Engineer: The surface this antibody Fv covers is a patch of strands and neighbouring helix on a bacterial YlxP-like protein.

The target is MIVGLCRVELRVPMSQSLKNKRGVLKSMINRIKNRFNVSISEVAKHDDLKLASLGIVTVSCDRIYVEKLLNKVLDYIEANYIEVQLLDESIEFI

The starting Fv is VH: EVQLVESGGGLVQPGGSLRLSCAASGFSLDHFAMNWVRQAPGKGLEWVGQILRKSQGGTTHYAESVKGRFTISRDDSKNSLYLQMNSLKTEDTAVYYCARTSRAPGLGFRYWGQGTTVTVSS VL: DIVMTQTPLSLSVTPGQPASISCKSSQSLVYEEGYSGLNWVLQKPGQSPQRLIYEASRRSSGVPDRFSGSGSGTDFTLKISRVEAEDVGVYYCMQSYSLPTFGQGTKLEIK

Co-folded model of the target and the binder:
């Protein structure tokens, strides 16, 4: 059993309020949940107007599958959410 | 984990050629611009060139010191980056690193390889 | 090319004491949204370079909070609040606003 954990640091540069940031992130998170077999949540920086930290996890018996899936999520964010900037990321296997 | 492993370094005579490889693991190369950076013995870091990802046309850019002599290419199916070095000079003697950008532009080089040594000497 | 000038080129610091390194660019590194394309890179003895700071002040994942970056535009500073033995190495500023260029490096040694 392989558990993949992806930590993401991102910015919503056009955000002018926590409500505005939360709306962008909620929409994005919901679409990711519907497209990919992952669990995803905002895990830090909830009170920052522009920054957010996300946690993304998935499980499989195949490490390569887990790695590809997590990278597909990152690629999806980059390709479909121009209002979001991916600043930093890390992937761990447990 | 993200890893970049350079290879193909060695001793070569001035005027010779050498091809360096950078094998990437832990991420898909096709989503990133890739760079070569070198460090001459006892000297600082010097950017050599870059290749943009295929979705950005695969465009290359080079430092003036290597333009016309060095060619960067990528093979995303093999998750590998290459540096073809022609007409080598003693000034090209260095450790050569491959480096991956961040996903967002302008954030420098998130990951660096271990380096491979090129020595150009008669 | 954007020229990056570091000062000092060498530092010798007693453990536990602060250190400060200055970097100046030949032109502004500010993006239209106000962020600066300035990075700090550390190369420890016998190791590959590693990114410490991006966007002038943001720490990379895993970098201790005793490292801090400041500045905008053309003038930038890296500070280490309390130097430790593992901080020995050469520190480079690097601009990624356009095609990358590096400062000369600042060698940090322990007294």
């Amino acid at each position: 059993m392989i558990v993949g954990l992806c930590r993401v640091e991102l910015r919503v540069p056009m955000s002018q309020s926590l409500k505005n940031k939360r709306g962008v992130l909620k929409s994005m998170i919901n679409r990711i949940k519907n497209r990919f077999n992952v669990s995803i949540s905002e895990v830090a920086k909830h009170d920052d107007l522009k920054l957010a930290s996300l946690g993304i996890v998935t499980v499989s018996c195949d490490r390569i599958y887990v790695e590809k899936l997590l990278n597909k999520v990152l690629d999806y964010i980059e390709a479909n959410y121009i209002e979001v900037q991916l600043l930093d990321e890390s992937i761990e296997f447990i | 984990e993200v890893q970049l492993v350079e290879s193909g370094g060695g001793l070569v005579q001035p005027g010779g050629s050498l091809r360096l490889s950078c094998a990437a693991s832990g991420f898909s190369l096709d989503h990133f611009a890739m760079n070569w950076v070198r460090q001459a013995p006892g000297k600082g870091l010097e950017w050599v060139g870059q290749i943009l990802r295929k979705s950005q046309g695969g465009t290359t850019h080079y430092a003036e010191s290597v333009k016309g002599r060095f060619t960067i290419s990528r093979d995303d199916s093999k998750n590998s980056l290459y540096l073809q070095m022609n007409s080598l000079k003693t000034e090209d003697t260095a450790v050569y690193y491959c480096a991956r950008t961040s996903r967002a532009p302008g954030l420098g080089f998130r990951y660096w390889g271990q380096g491979t040594t090129v020595t150009v000497s008669s | 090319d954007i020229v990056m000038t570091q000062t000092p080129l060498s530092l010798s610091v007693t453990p536990g004491q602060p250190a400060s390194i200055s970097c100046k660019s030949s032109q502004s590194l500010v993006y239209e949204e106000g962020y600066s394309g300035l990075n700090w890179v550390l190369q420890k003895p016998g190791q590959s370079p590693q990114r410490l700071i991006y966007e002038a002040s943001r720490r990379s994942s895993g970098v201790p909070d005793r490292f801090s970056g400041s500045g905008s535009g053309t003038d930038f500073t890296l500070k280490i609040s309390r130097v430790e033995a593992e901080d020995v190495g050469v520190y480079y500023c690097m601009q990624s606003y356009s095609l990358p260029t590096f400062g000369q490096g600042t060698k940090l040694e322990i007294k």

How should I read the variants?

Analyst: The structures are models, so every effect on binding is computed, not measured. Each variant is compared with the baseline, the best design so far. Numbering is sequential along each chain. Antibody residues are marked heavy or light, and the rest are the target's.

Engineer: What about heavy L107F with light E55W? The leucine rests on L87, and the glutamate forms a salt bridge with R11.

Analyst: The pair underperforms in silico, with no reliable placement on the target. Added bulk or the loss of the charge pair could be responsible.

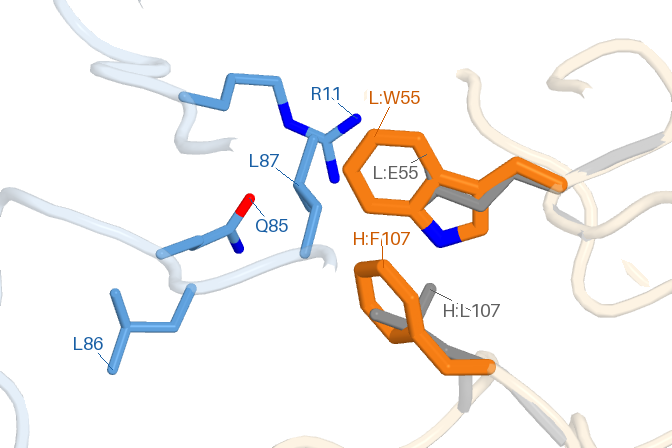
Heavy L107F and light E55W are overlaid on the baseline pose near R11 and L87, with old side chains gray, new ones orange and target residues blue. Dashes in these pictures mark polar contacts in a single prediction; the text counts only contacts that most of the models share.

Engineer: And heavy H31N with heavy R53K? The histidine lies against D75, and the arginine pairs with E78.

Analyst: This is expected to be a stronger binder and becomes the baseline. Lysine keeps the salt bridge, while asparagine hydrogen-bonds to D75. That donor may suit the acid better, though the mutations aren't separated.

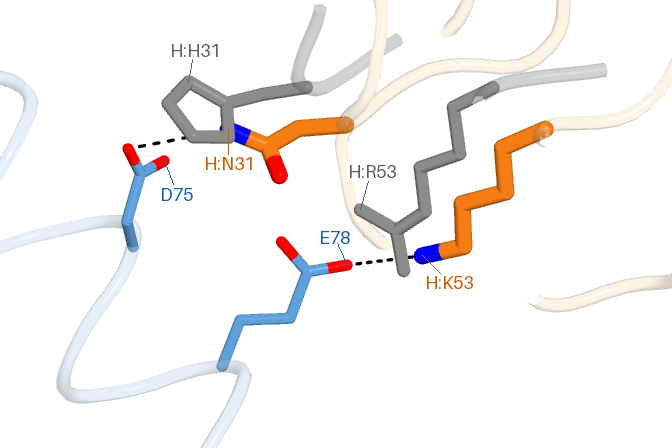
Heavy H31N and heavy R53K appear with D75 and E78.

Engineer: Heavy S28T and light Y31N replace residues with no lasting target contact. What happens?

Analyst: The variant outperforms by a wide margin in silico, and both carry forward. Neither new residue holds a contact, but heavy R103 now packs against E78 and light E33 hydrogen-bonds to Q85. The benefit may be indirect, through loop shape.

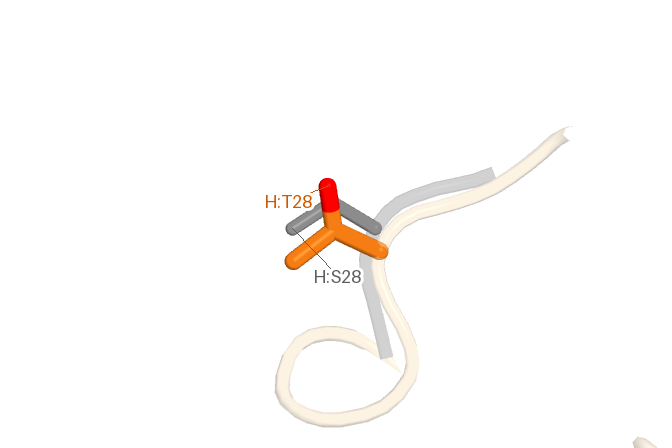
Heavy S28T is shown with no target residue close enough to draw.

Engineer: How about light Y35Q with light R58W? The tyrosine leans on R11, and the arginine covers L51 and L87 near the similarly charged K45.

Analyst: Expect a much weaker binder. The modelled complex is too uncertain to say which mutation does the harm.

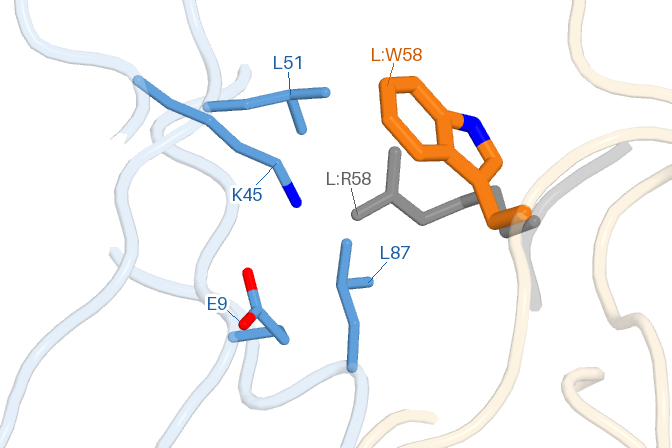
Light R58W is shown among E9, K45, L51 and L87.

Engineer: Suppose light R58Y comes with heavy R103M. That heavy arginine contacts L74 and L86 and forms salt bridges with D75 and E78.

Analyst: It underperforms badly in silico. Methionine preserves the packing but neither salt bridge, tyrosine touches only L51, and light E33 lets go of Q85. Heavy T28 gains a hydrogen bond to D75, but that probably cannot make up for the losses.

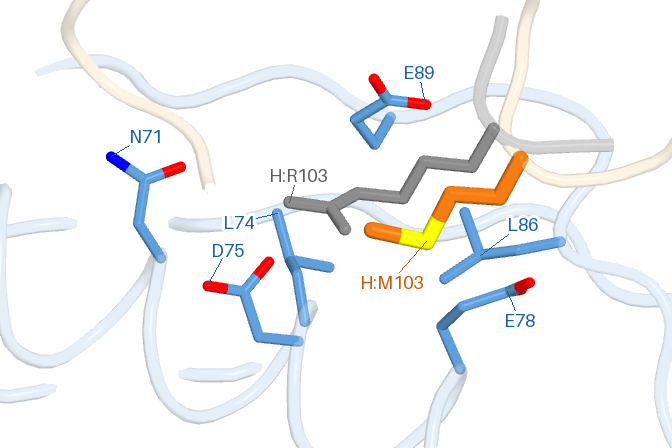
Heavy R103M appears with L74, D75, E78 and L86.

Engineer: What of heavy N31F, heavy R110F and light R58S? The asparagine grazes D75, heavy R110 pairs with D88 and bonds to the E89 backbone, and light R58 covers its two leucines.

Analyst: A much weaker binder is predicted, without a dependable pose. Phenylalanine cannot form a salt bridge with D88, which is one possible cause among several.

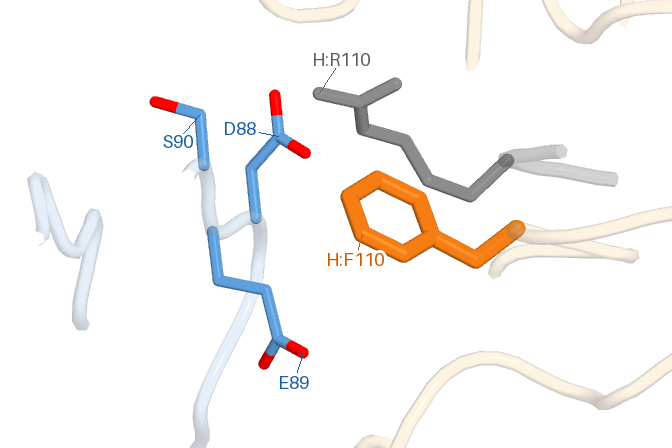
Heavy R110F is shown beside D88, E89 and S90.

Engineer: Take heavy L107F, light E33R and light S61T. The leucine meets L87, the glutamate bonds to Q85, and the serine to D88 and S90.

Analyst: Together they underperform sharply in silico. No trustworthy arrangement emerges, so contacts can't explain it.

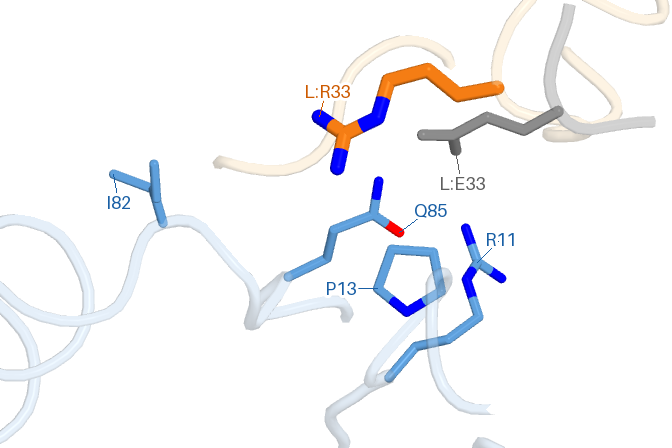
Light E33R is overlaid on the baseline pose near R11 and Q85.

Engineer: And heavy A104L, light E33D and light R58N? The alanine shares a backbone hydrogen bond with L86, the glutamate reaches Q85, and the arginine lies on L51 and L87.

Analyst: That is expected to be a far weaker binder. Leucine packs against Q85 but gives up the L86 bond, and heavy S102 loses one to the L87 backbone. Both shorter light residues fall out of contact. This variant alone can't apportion the blame.

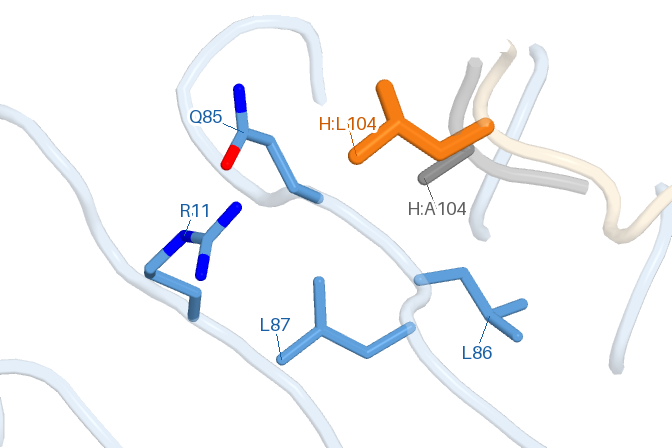
Heavy A104L appears with R11, Q85, L86 and L87.

Engineer: What if only heavy A104L and light E33D are made, at those same L86 and Q85 contacts?

Analyst: It performs about level in silico, so the baseline stays. The heavy-chain contacts shift as before, and the aspartate just brushes Q85. That points to light R58N for the previous drop, probably because asparagine is too short to cover L51 and L87.

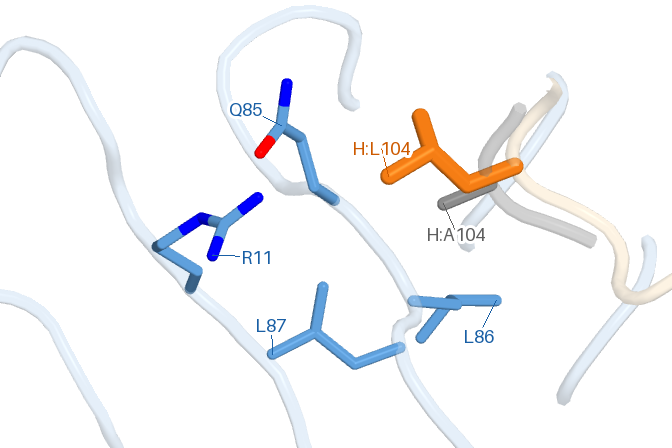
Heavy A104L is shown near Q85 and L86.

Engineer: Light Y54 sits against L87 and D88, and light R58 against L51 and L87. How do light Y54R and light R58W fare?

Analyst: They underperform severely in silico, and their placement is unresolved. Changing two residues that share L87 may disrupt the packing there.

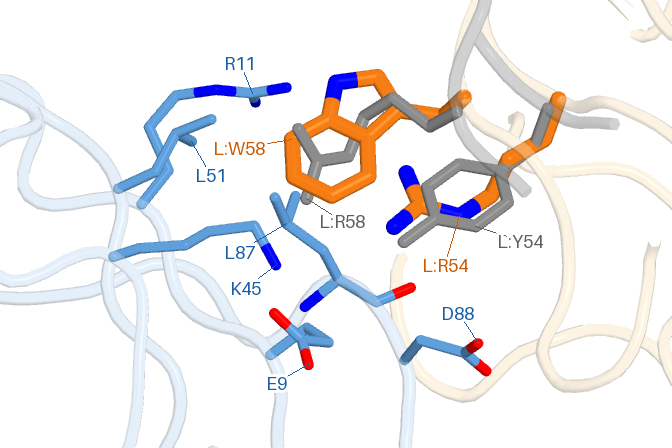
Light Y54R and light R58W appear with L51, L87 and D88.

Engineer: Heavy L29 makes no consistent target contact. What does heavy L29F do alone?

Analyst: It outperforms in silico and joins the baseline. Phenylalanine also stays off the target, but heavy T28 gains a hydrogen bond to D75, while heavy S102 and light R58 loosen from L87. The larger side chain may reseat its loop against the helix.

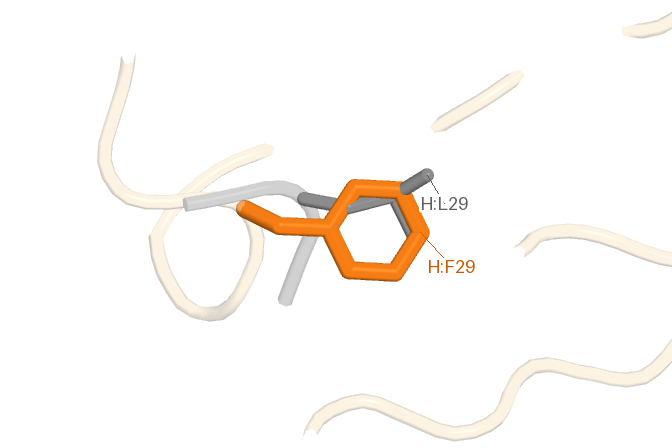
Heavy L29F is shown without any nearby target residue.

Engineer: And light Y35H, where tyrosine leans on R11?

Analyst: Predicted binding is about unchanged, so tyrosine stays. Histidine also packs against R11, suggesting that either flat ring serves.

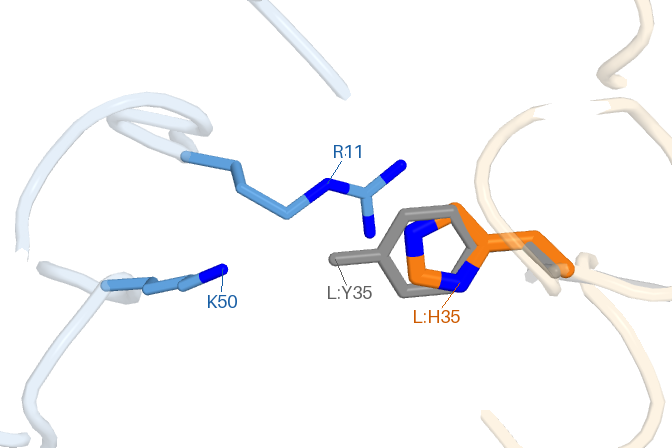
Light Y35H appears with R11 and K50.

Engineer: What about heavy R110K, at the salt bridge with D88?

Analyst: It roughly ties in silico and isn't adopted. Lysine keeps the bridge and packing and bonds to the E89 backbone, so a long, positive side chain seems sufficient.

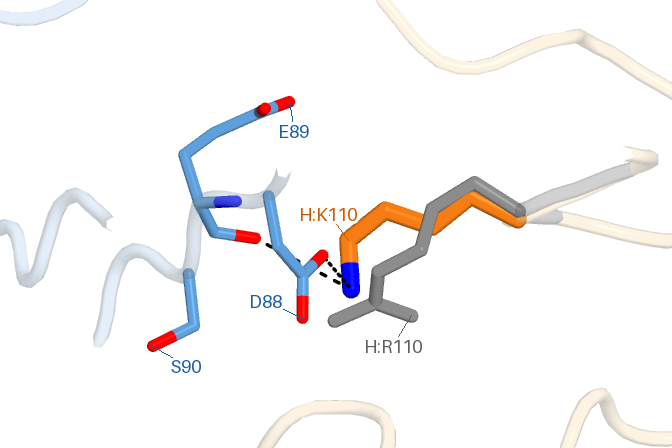
Heavy R110K is shown with D88, E89 and S90.

Engineer: Consider heavy S102D with heavy R103S. The serine skims L87, and the arginine now pairs with D75, E78 and E89 while touching L74 and L86.

Analyst: This should be a much weaker binder, by the prediction. The new serine offers only a hydrogen bond to E78, and the aspartate puts negative charge near that same acid. Neighbouring contacts rearrange too, but lost salt bridges and added repulsion are the likeliest causes.

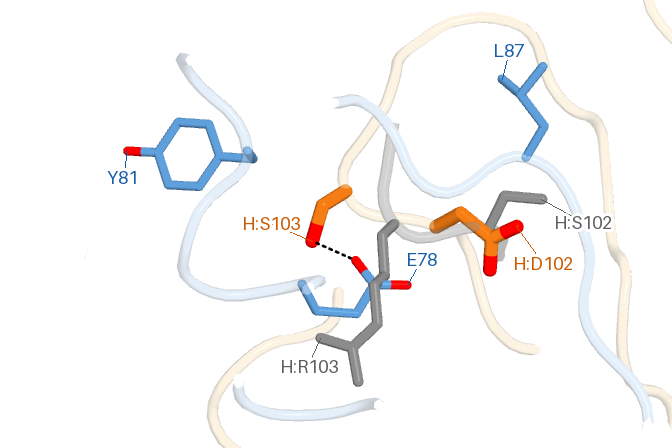
Heavy S102D and heavy R103S appear near E78, Y81 and L87, with the baseline overlaid on the variant's pose.

Engineer: How about heavy D30E, heavy L107F and light E33S? The aspartate has no regular partner, the leucine touches L87, and the glutamate bonds to Q85.

Analyst: The variant underperforms greatly in silico. Phenylalanine still meets L87, the other new residues hold no contact, and heavy A104 loses its L86 bond. Every variant carrying heavy L107F falls behind, hinting at crowding, but none isolates it.

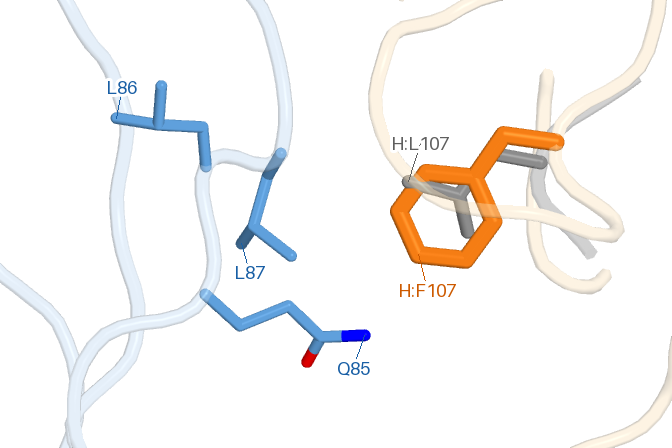
Heavy L107F is shown beside Q85, L86 and L87.

Engineer: And heavy D30E with heavy Q56D and heavy A104H? Of the old residues, only the alanine engages the target, through the L86 backbone.

Analyst: A stronger binder is expected, and all three carry forward. Histidine packs against Q85 while keeping the L86 bond, a combination leucine doesn't manage. That may explain the gain, although the two acids could contribute without settled contacts.

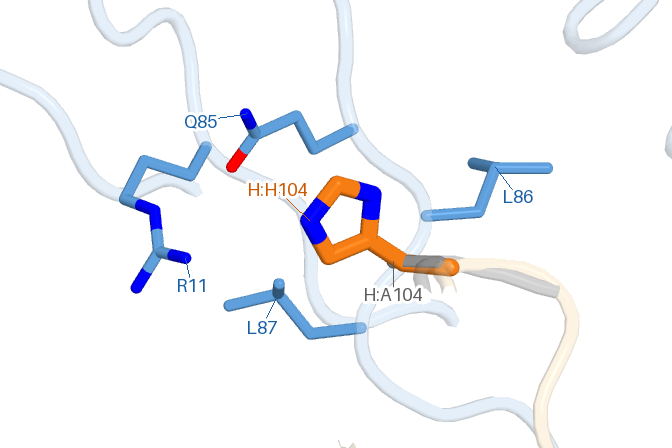
Heavy A104H appears with R11, Q85, L86 and L87.

Engineer: What about heavy G26S with heavy R100K? The glycine's backbone bonds to N71, and the arginine pairs with E89.

Analyst: It underperforms in silico. Serine keeps the N71 bond and adds one to E67, but lysine hardly reaches E89. The lost salt bridge plausibly outweighs the additions.

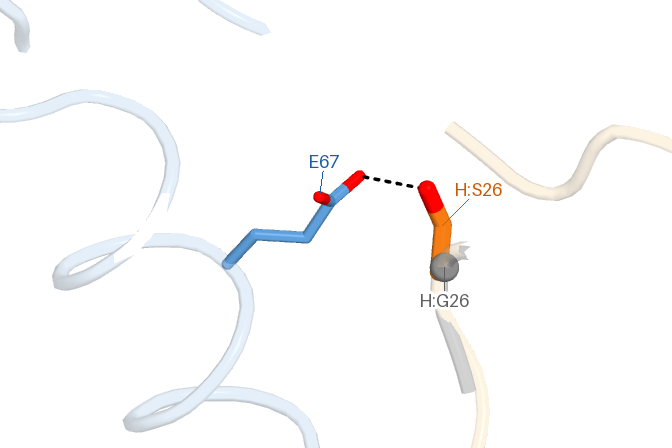
Heavy G26S is shown next to E67.

Engineer: Which design comes out on top?

Analyst: The one carrying heavy S28T, L29F, D30E, H31N, R53K, Q56D and A104H, plus light Y31N. It is expected to be a far stronger binder than the start, and its interface is modelled with confidence.

Its sequence is VH: EVQLVESGGGLVQPGGSLRLSCAASGFTFENFAMNWVRQAPGKGLEWVGQILKKSDGGTTHYAESVKGRFTISRDDSKNSLYLQMNSLKTEDTAVYYCARTSRHPGLGFRYWGQGTTVTVSS VL: DIVMTQTPLSLSVTPGQPASISCKSSQSLVNEEGYSGLNWVLQKPGQSPQRLIYEASRRSSGVPDRFSGSGSGTDFTLKISRVEAEDVGVYYCMQSYSLPTFGQGTKLEIK

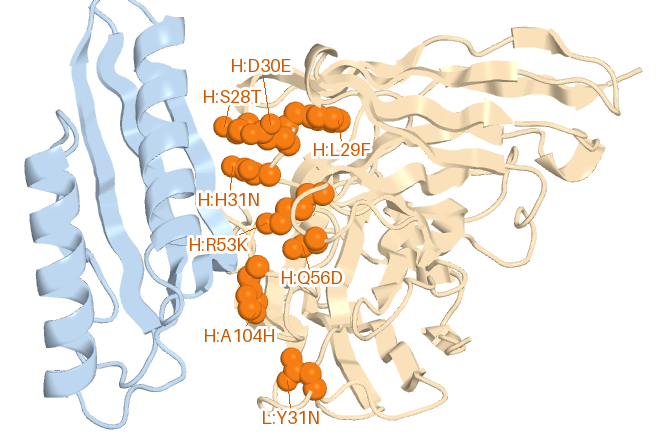
The whole complex shows the target in pale blue and the binder in pale orange, with side chains changed from the start as orange spheres.

Engineer: So what does this target want from a binder?

Analyst: The predictions favor long, positive side chains against its acids: heavy R103 across D75, E78 and E89, heavy R100 at E89, and arginine or lysine at heavy 110 beside D88, which light R51 also engages. Small polar heavy T28 and N31 bond to D75, and heavy H104 combines Q85 packing with the L86 backbone bond.

Around L87, they favor keeping heavy L107, light Y54 and light R58, whose length also reaches L51. R11 takes a ring at light 35 and an acid at light 55. Loop residues outside the contacts matter too, as heavy F29 suggests.

They disfavor shortening light R58. With less certainty, because the mutations come in groups, they also disfavor removing salt bridges, adding an acid near E78, or putting bulkier rings around L87.